Interviewer: The target is a bacterial SH3b domain-containing protein, with this sequence: MSRTIAASMLAICLAVPSLARAEADGPDSWAVTGVAGNDVLNIRAQPNATARIVGVIPPDGRDLANLGCTGIPSFAQWEQMSERARRAAGANRWCRIRYRDTEGWVRGKFLAEGS

The starting design is a 70-residue minibinder: SEAEERRLARMASWVKRKFTKRLEQSKGPKAEVFERAREVILSYAVYKFGLDEEVVRKAVEEIEEALKKQ

A model of the two together, with the target as the first chain:
Amino acid sequence: MSRTIAASMLAICLAVPSLARAEADGPDSWAVTGVAGNDVLNIRAQPNATARIVGVIPPDGRDLANLGCTGIPSFAQWEQMSERARRAAGANRWCRIRYRDTEGWVRGKFLAEGS
Amino acid sequence: SEAEERRLARMASWVKRKFTKRLEQSKGPKAEVFERAREVILSYAVYKFGLDEEVVRKAVEEIEEALKKQ
């Protein structure tokens, strides 16, 4: 595999990362869970609870595109985790999502699989 | 759905690879490999692929059966 051919193939492969989002860990889309009916789910600019709010999602929000989560352990790390930690893993991560035209971060505890 | 079917296929491929690697590394009977690794592989597959636990468990059972016959 020569370096000269790889340059053109790399450009194509880089364009393919958009397709890699369809292969992000977890479901293709999320629905909102655990948000009171008189409240909203904040979309954050960064994966933390003090980051600037860039949008909101209603408690019955769905079709949140799964753009990938932070803090996902490797399988090797998962094997070292307690059963309790494994059950909590989904709730404790931050996930990048797109809801309508807004992209940002939400805490995993507010996401359920599906749309 | 087609998206869910693709997730199922990716999950099945991943599970098969994890069991296969363990079988290649093991000196003991296949049954011991499956027994020791099943729950950690199953739980990660549910977490990683976001699929219903019962669906994943059924797929894992089918994969274990297929690998026993090799």
């Amino acid at each position: 595999m020569s370096r000269t051919i790889a340059a053109s193939m790399l450009a194509i492969c880089l364009a393919v990362p958009s397709l890699a989002r369809a292969e992000a860990d977890g479901p293709d889309s999320w629905a909102v869970t655990g948000v009171a009916g008189n409240d909203v789910l904040n979309i954050r600019a960064q994966p933390n609870a003090t980051a600037r709010i860039v949008g909101v999602i209603p408690p019955d929000g769905r079709d949140l595109a799964n753009l990938g989560c932070t803090g996902i352990p490797s399988f090797a790390q998962w094997e070292q985790m307690s059963e309790r930690a494994r059950r909590a893993a989904g709730a404790n991560r931050w996930c990048r999502i797109r809801y309508r035209d807004t992209e940002g971060w939400v805490r995993g505890k507010f996401l359920a699989e599906g749309s | 759905s087609e998206a869910e079917e693709r997730r199922l296929a990716r999950m099945a491929s991943w599970v098969k690879r994890k069991f296969t690697k363990r079988l290649e590394q093991s000196k003991g009977p296949k049954a011991e490999v499956f027994e020791r690794a099943r729950e950690v592989i199953l739980s990660y597959a549910v977490y990683k692929f976001g699929l219903d636990e019962e669906v994943v468990r059924k797929a894992v059972e089918e994969i274990e059966e297929a690998l026993k016959k090799q």

Where do they meet?

Designer: Mainly along the binder's second helix. Its V40, I41, S43, Y44 and Y47 cover a patch around the target's F75 and W78, while its K48 pairs with target D25. From the first helix, binder R22 reaches target E79. Every structure here is predicted, and each effect reflects a computed score for the interface rather than a measurement.

Interviewer: What happens in the first step, with V40I and F49M?

Designer: Predicted binding is essentially unchanged, so the starting design remains the incumbent, the best so far. Isoleucine keeps valine's contacts with target F75, E79 and R86 and adds a backbone hydrogen bond to W78. Further along the second helix, methionine only grazes target G26 and P27, as phenylalanine does.

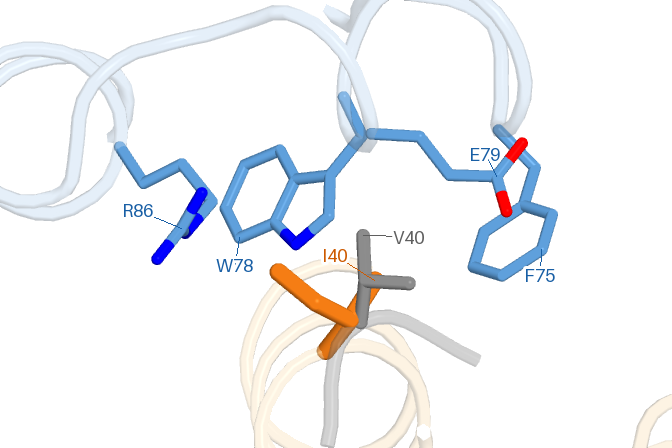
V40I is shown with the old side chain gray, the new one orange, and target F75, W78, E79 and R86 blue. Here and below, any dashes link polar atoms that lie close in one sampled model; the description keeps to bonds found in a majority of the models.

Interviewer: What about Y47G with K48Q?

Designer: The pair is predicted to diminish binding. Tyrosine lies against target I72, P73, W78, A89 and R93, and glycine holds none of them. Glutamine gives up the salt bridge to target D25, settling against I72 and W78 as the binder shifts. Either loss could matter.

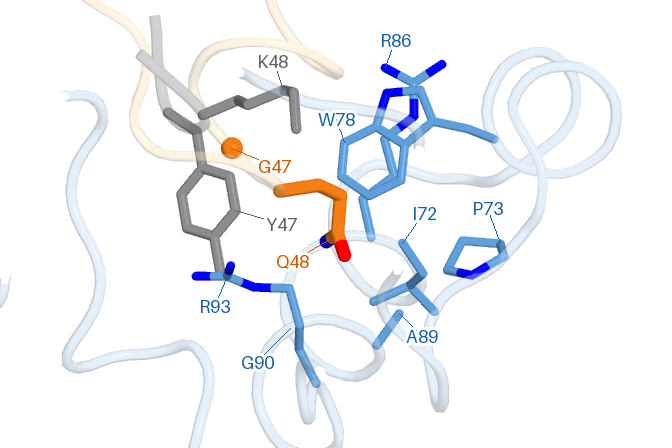
Y47G and K48Q are shown near target I72, P73, W78 and R93.

Interviewer: And S43K with Y44K?

Designer: Predicted binding is greatly reduced. In the incumbent, serine hydrogen-bonds to target W78, while tyrosine rests on S74, F75 and W78 and bonds to the backbone of P73. The variant cannot be placed reliably, so I can only infer that two positive charges suit this aromatic patch poorly.

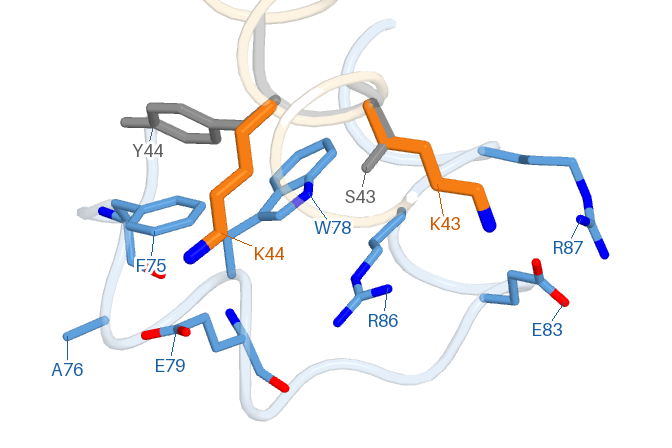
S43K and Y44K are laid onto the incumbent's pose beside target F75, W78 and E79.

Interviewer: How do R10H, K16Q and E64I fare?

Designer: That variant is inferior by the score. In the first helix, arginine's contact with target E23 gives way to histidine brushing R21. The pose moves, and binder K48 loses its packing against target D25. Binder positions 16 and 64 have no stable contact before or after, though indirect effects remain possible.

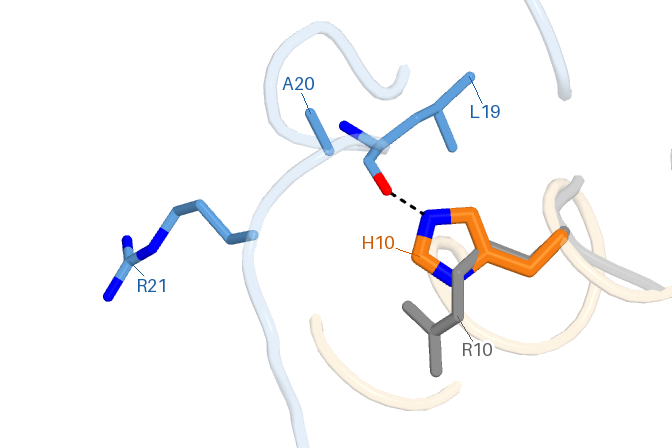
R10H appears with target L19, A20 and R21.

Interviewer: What comes of A3E, V40E and Y44R?

Designer: They are predicted to diminish binding sharply. Binder A3 only skims target D28, but V40 and Y44 both cover target F75. No dependable pose emerges. Plausibly, charged groups cannot replace that nonpolar packing, and glutamate at 40 may also repel target E79.

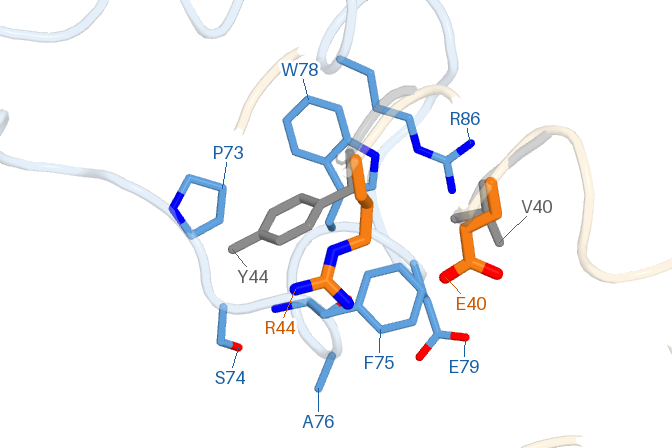
V40E and Y44R are laid onto the incumbent's pose near target F75, W78 and E79.

Interviewer: Next come R7K and Y47W.

Designer: Predicted binding stays about level, and the incumbent stands. Tryptophan covers the same target residues as tyrosine, without the hydrogen bond to R93, which suggests that a broad ring matters more than that bond. In the first helix, lysine trades arginine's packing on target P27 for a salt bridge to D28 and a bond to the G26 backbone, so compensation is also possible.

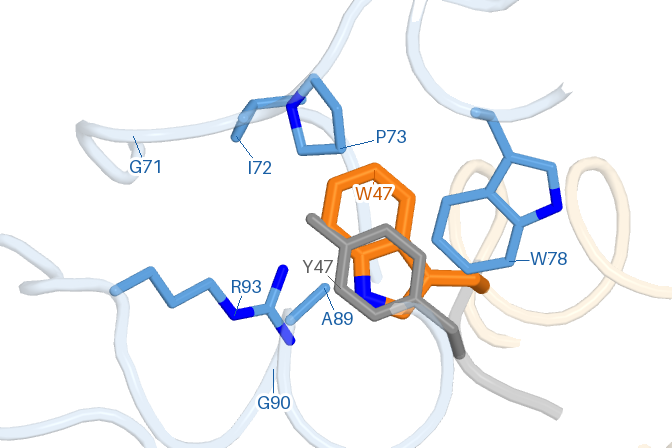
Y47W is shown among target I72, P73, W78, A89 and R93.

Interviewer: What does R10A with Y47Q do?

Designer: It is far inferior by the score. The mutations remove the arginine touching target E23 and the ring lying between target I72, W78 and R93. I suspect the ring matters more, but the new placement is too uncertain to tell.

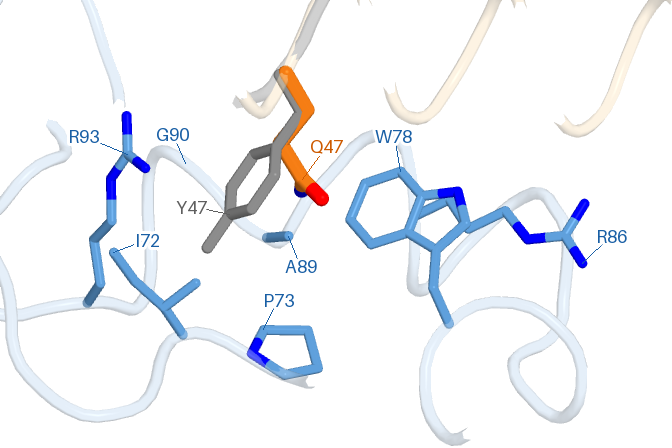
Y47Q is laid onto the incumbent's pose beside target I72, W78 and R93.

Interviewer: And S43E with F49V?

Designer: Predicted binding is steeply reduced, and no trustworthy pose remains. The small serine fits against target W78, where a longer, charged glutamate may not. Binder F49 has little target contact, but valine is less comfortable in a helix and could contribute too.

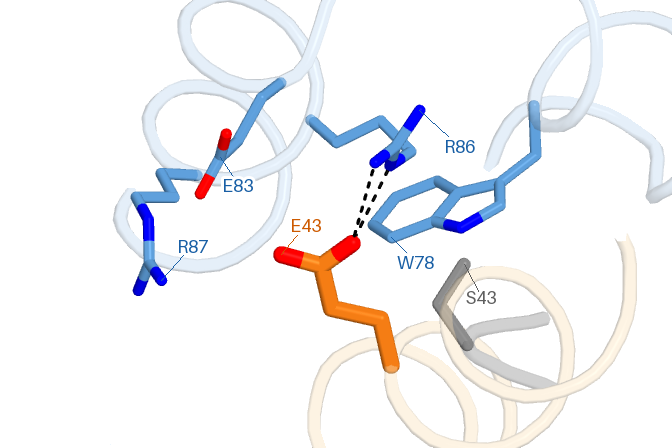
S43E appears with target W78, E83, R86 and R87.

Interviewer: How about K18E, R22K and D52S?

Designer: These are predicted to boost binding, and all three enter the new incumbent. In the first helix, glutamate at 18 still rests on target F75. Lysine at 22 keeps the salt bridge to target E79 and adds packing against F75. The loop serine drops a faint contact with target E113, perhaps easing repulsion between acids, and binder R7 gains a salt bridge to target D28. No single mutation can take the credit.

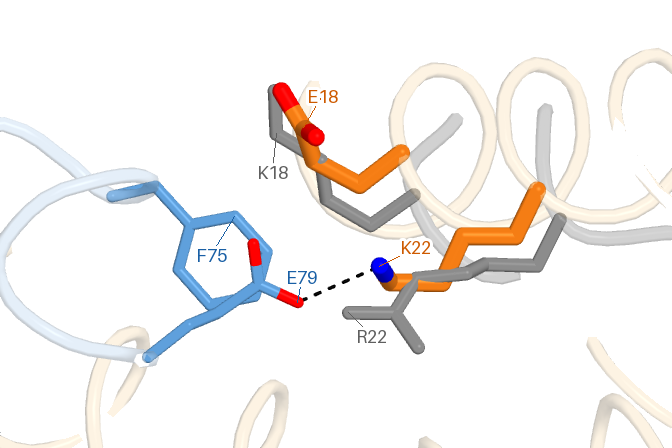
K18E and R22K are shown with target F75 and E79.

Interviewer: On that background, what do I41M, Y47P and K48R give?

Designer: Reduced predicted binding. Methionine still meets target F75 and arginine still pairs with D25, but proline abandons the tyrosine's pocket and merely brushes target G26. Proline also tends to disrupt helices, making it the likeliest cause.

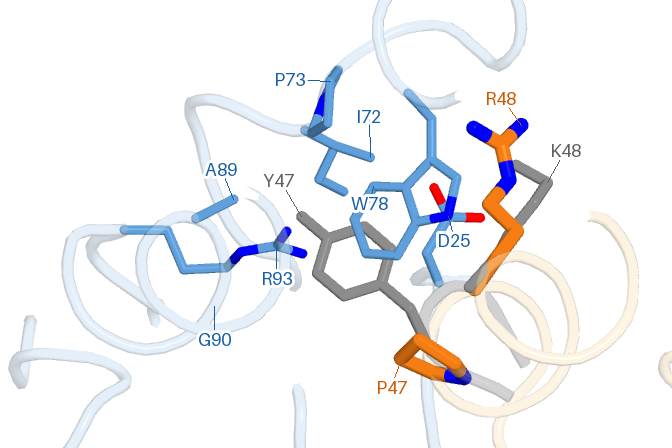
Y47P and K48R appear beside target D25, I72, W78 and R93.

Interviewer: What about Y44R, Y47E and E62K?

Designer: The combination is predicted to diminish binding severely. Both tyrosines around target W78 become charged residues, and the binder has no convincing placement. Its position 62, in the third helix, makes no lasting target contact in the incumbent, so the missing rings are the more probable explanation.

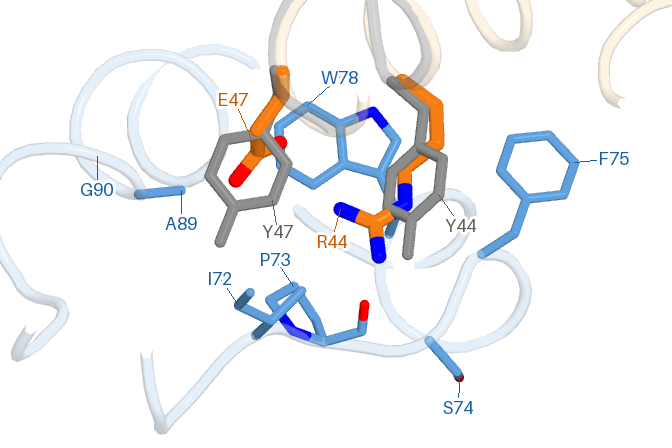
Y44R and Y47E are laid onto the incumbent's pose near target P73, F75 and W78.

Interviewer: And S43R with Y44E?

Designer: By the score, that variant is much inferior. It docks differently, with arginine pairing with target E79 and both new residues touching F75. The original hydrogen bonds to target W78 and P73 are gone, along with tyrosine's packing on W78. A new salt bridge apparently cannot repay those losses.

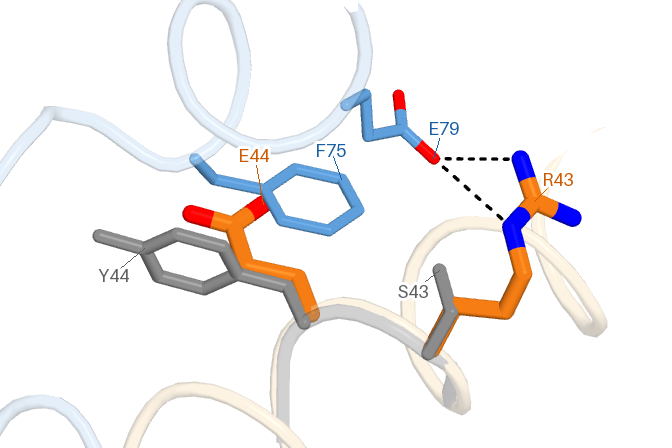
S43R and Y44E are shown with target F75 and E79, the old binder laid onto the new pose.

Interviewer: Where do R7E and K22I lead?

Designer: To reduced predicted binding. Glutamate stays against target P27 but loses arginine's salt bridge to D28, while isoleucine lets go of target F75 and E79. In the shifted pose, binder R6 takes over target D28, and binder E4 approaches the like-charged target E113. Removing positive charge seems unhelpful beside these acids.

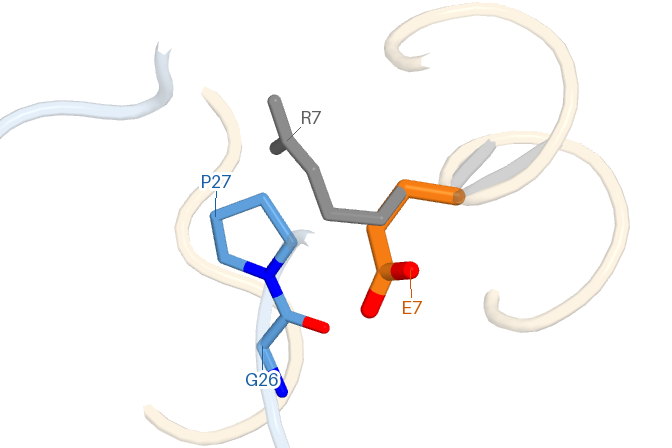
R7E appears beside target G26 and P27.

Interviewer: What happens with A37F and G50T?

Designer: Predicted binding is improved, and this becomes the incumbent. In the loop after the second helix, threonine settles on target P27 and W30, where glycine offers only glancing contact nearby. Phenylalanine at 37 just reaches target E79, whereas alanine has no steady partner. Binder R7 switches its salt bridge from target D28 to E113, and some contacts are lost, including binder K48's backbone bond to target G26. The threonine's packing is an appealing explanation, but it is not isolated.

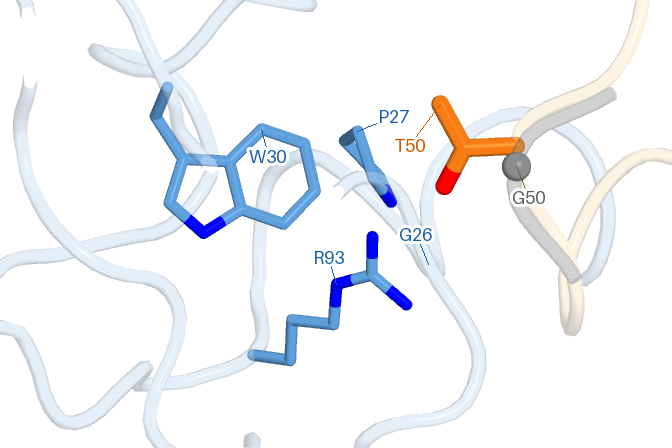
G50T is shown with target G26, P27, W30 and R93.

Interviewer: How do W14M and K48R compare with that?

Designer: The pair is superior by the score, and both are carried forward. Arginine preserves lysine's salt bridge to target D25 and also lies against I72, as its longer, flat-ended side chain may allow. Methionine in the first helix loses tryptophan's contact with target F75, so its own contacts explain no gain. Elsewhere, binder R6 gains packing on target E23, and binder Y44 on target P73.

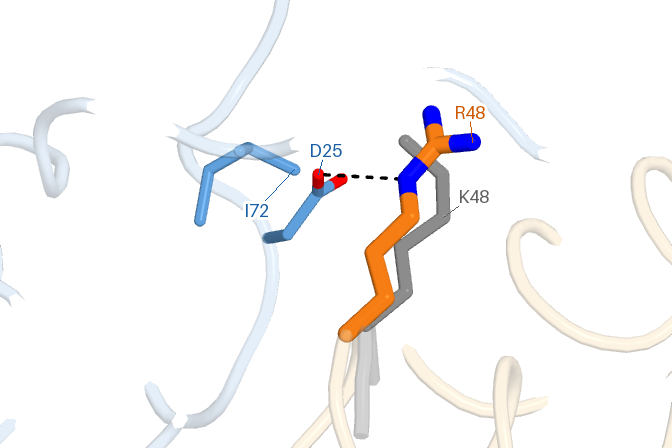
K48R appears with target D25 and I72.

Interviewer: And A12K with Y47K?

Designer: They are predicted to diminish binding greatly. Binder position 12 has no stable target contact with either residue. At 47, tyrosine spans target I72, P73, W78, A89, G90 and R93, while lysine retains only W78. A narrow, charged chain probably fills this pocket poorly, especially beside the target's positive R93.

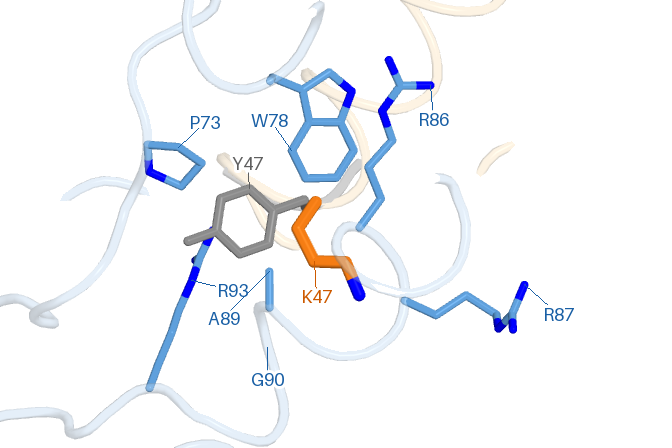
Y47K is shown among target P73, W78, A89, G90 and R93.

Interviewer: What is the result of Y47H, R48E and T50E?

Designer: Predicted binding is much reduced, and the binder shifts. Histidine still touches target W78 and A89 and bonds to R93, but covers less of the pocket. Glutamate at 48 puts a negative charge beside target D25 in place of a salt bridge. Glutamate at 50 loses threonine's hold on target P27 and R93 and scarcely reaches W30. All three could contribute.

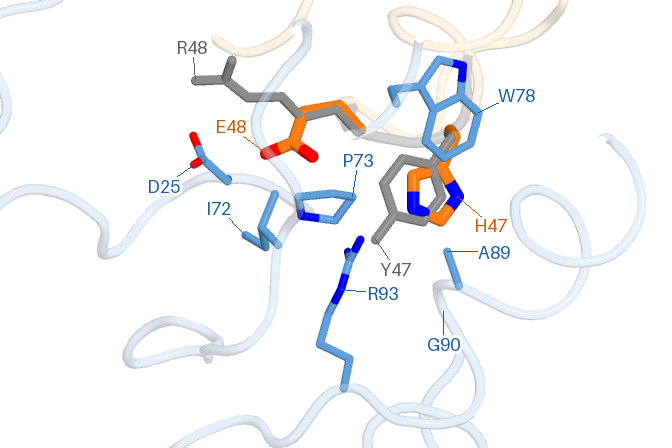
Y47H and R48E appear near target D25, W78, A89 and R93.

Interviewer: How about V40A with R48Y?

Designer: That design is inferior by a wide margin on the score. Alanine keeps valine's contact with target F75 but loses E79. Tyrosine still lies against target D25 and I72, yet offers D25 a hydrogen bond instead of a salt bridge. Binder R10 picks up that bridge, while binder R6 and R10 lose packing on target E23. Less bulk at 40 and lost charge at 48 are both plausible costs.

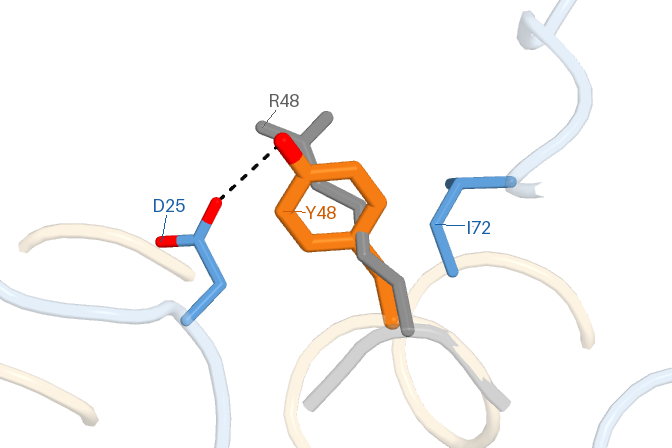
R48Y is shown beside target D25 and I72.

Interviewer: And R10N with K22Y?

Designer: These mutations are predicted to diminish binding. Asparagine loses arginine's salt bridge to target E23 and its bond to the A24 backbone. Tyrosine rests on target F75 and E79, replacing lysine's salt bridge to E79 with a hydrogen bond. The added packing seemingly fails to offset the lost charge pairs.

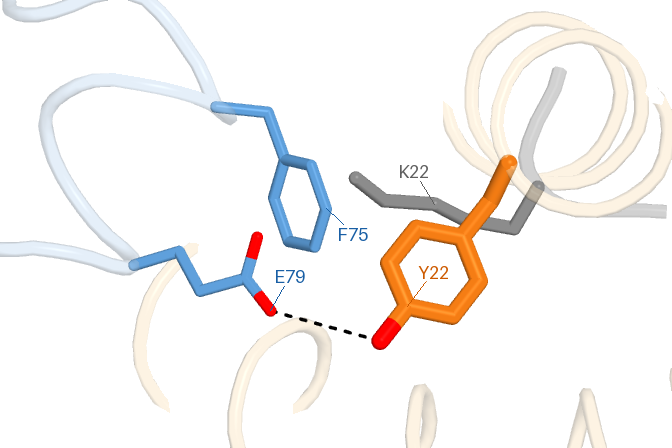
K22Y appears with target F75 and E79.

Interviewer: Which design comes out best overall?

Designer: The one carrying W14M, K18E, R22K, A37F, K48R, G50T and D52S. It is far superior to the start by the score, and its interface is predicted with confidence. Its sequence is: SEAEERRLARMASMVKREFTKKLEQSKGPKAEVFERFREVILSYAVYRFTLSEEVVRKAVEEIEEALKKQ

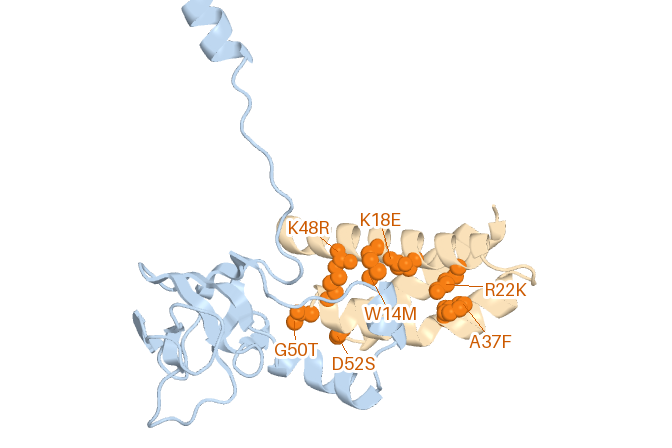
The whole complex is shown with the target pale blue, the binder pale orange, and side chains that differ from the start as orange spheres.

Interviewer: So what does this target want from a binder?

Designer: The predictions favor large aromatic side chains at the center of the interface, on the second helix. Binder Y44 covers target F75 and W78 and bonds to the P73 backbone. Binder Y47 fills the pocket lined by target I72, W78, A89 and R93, where tryptophan also appears tolerated. Supporting them are the binder's nonpolar V40 and I41 and its small, hydrogen-bonding S43, with T50 extending the interface onto target P27 and W30.

Around that core, the predictions favor positive side chains facing the target's acids. Binder R48 pairs with target D25, binder K22 with target E79, binder R6 and R10 with target E23, and binder R7 with target E113.

They argue against charged residues at binder positions 43 and 44, anything tried at 47 that lacks a large aromatic ring, a shortened or charged residue at 40, and neutral or acidic replacements for those positive side chains. Every step changes several residues together, so each preference remains an inference from the overall pattern.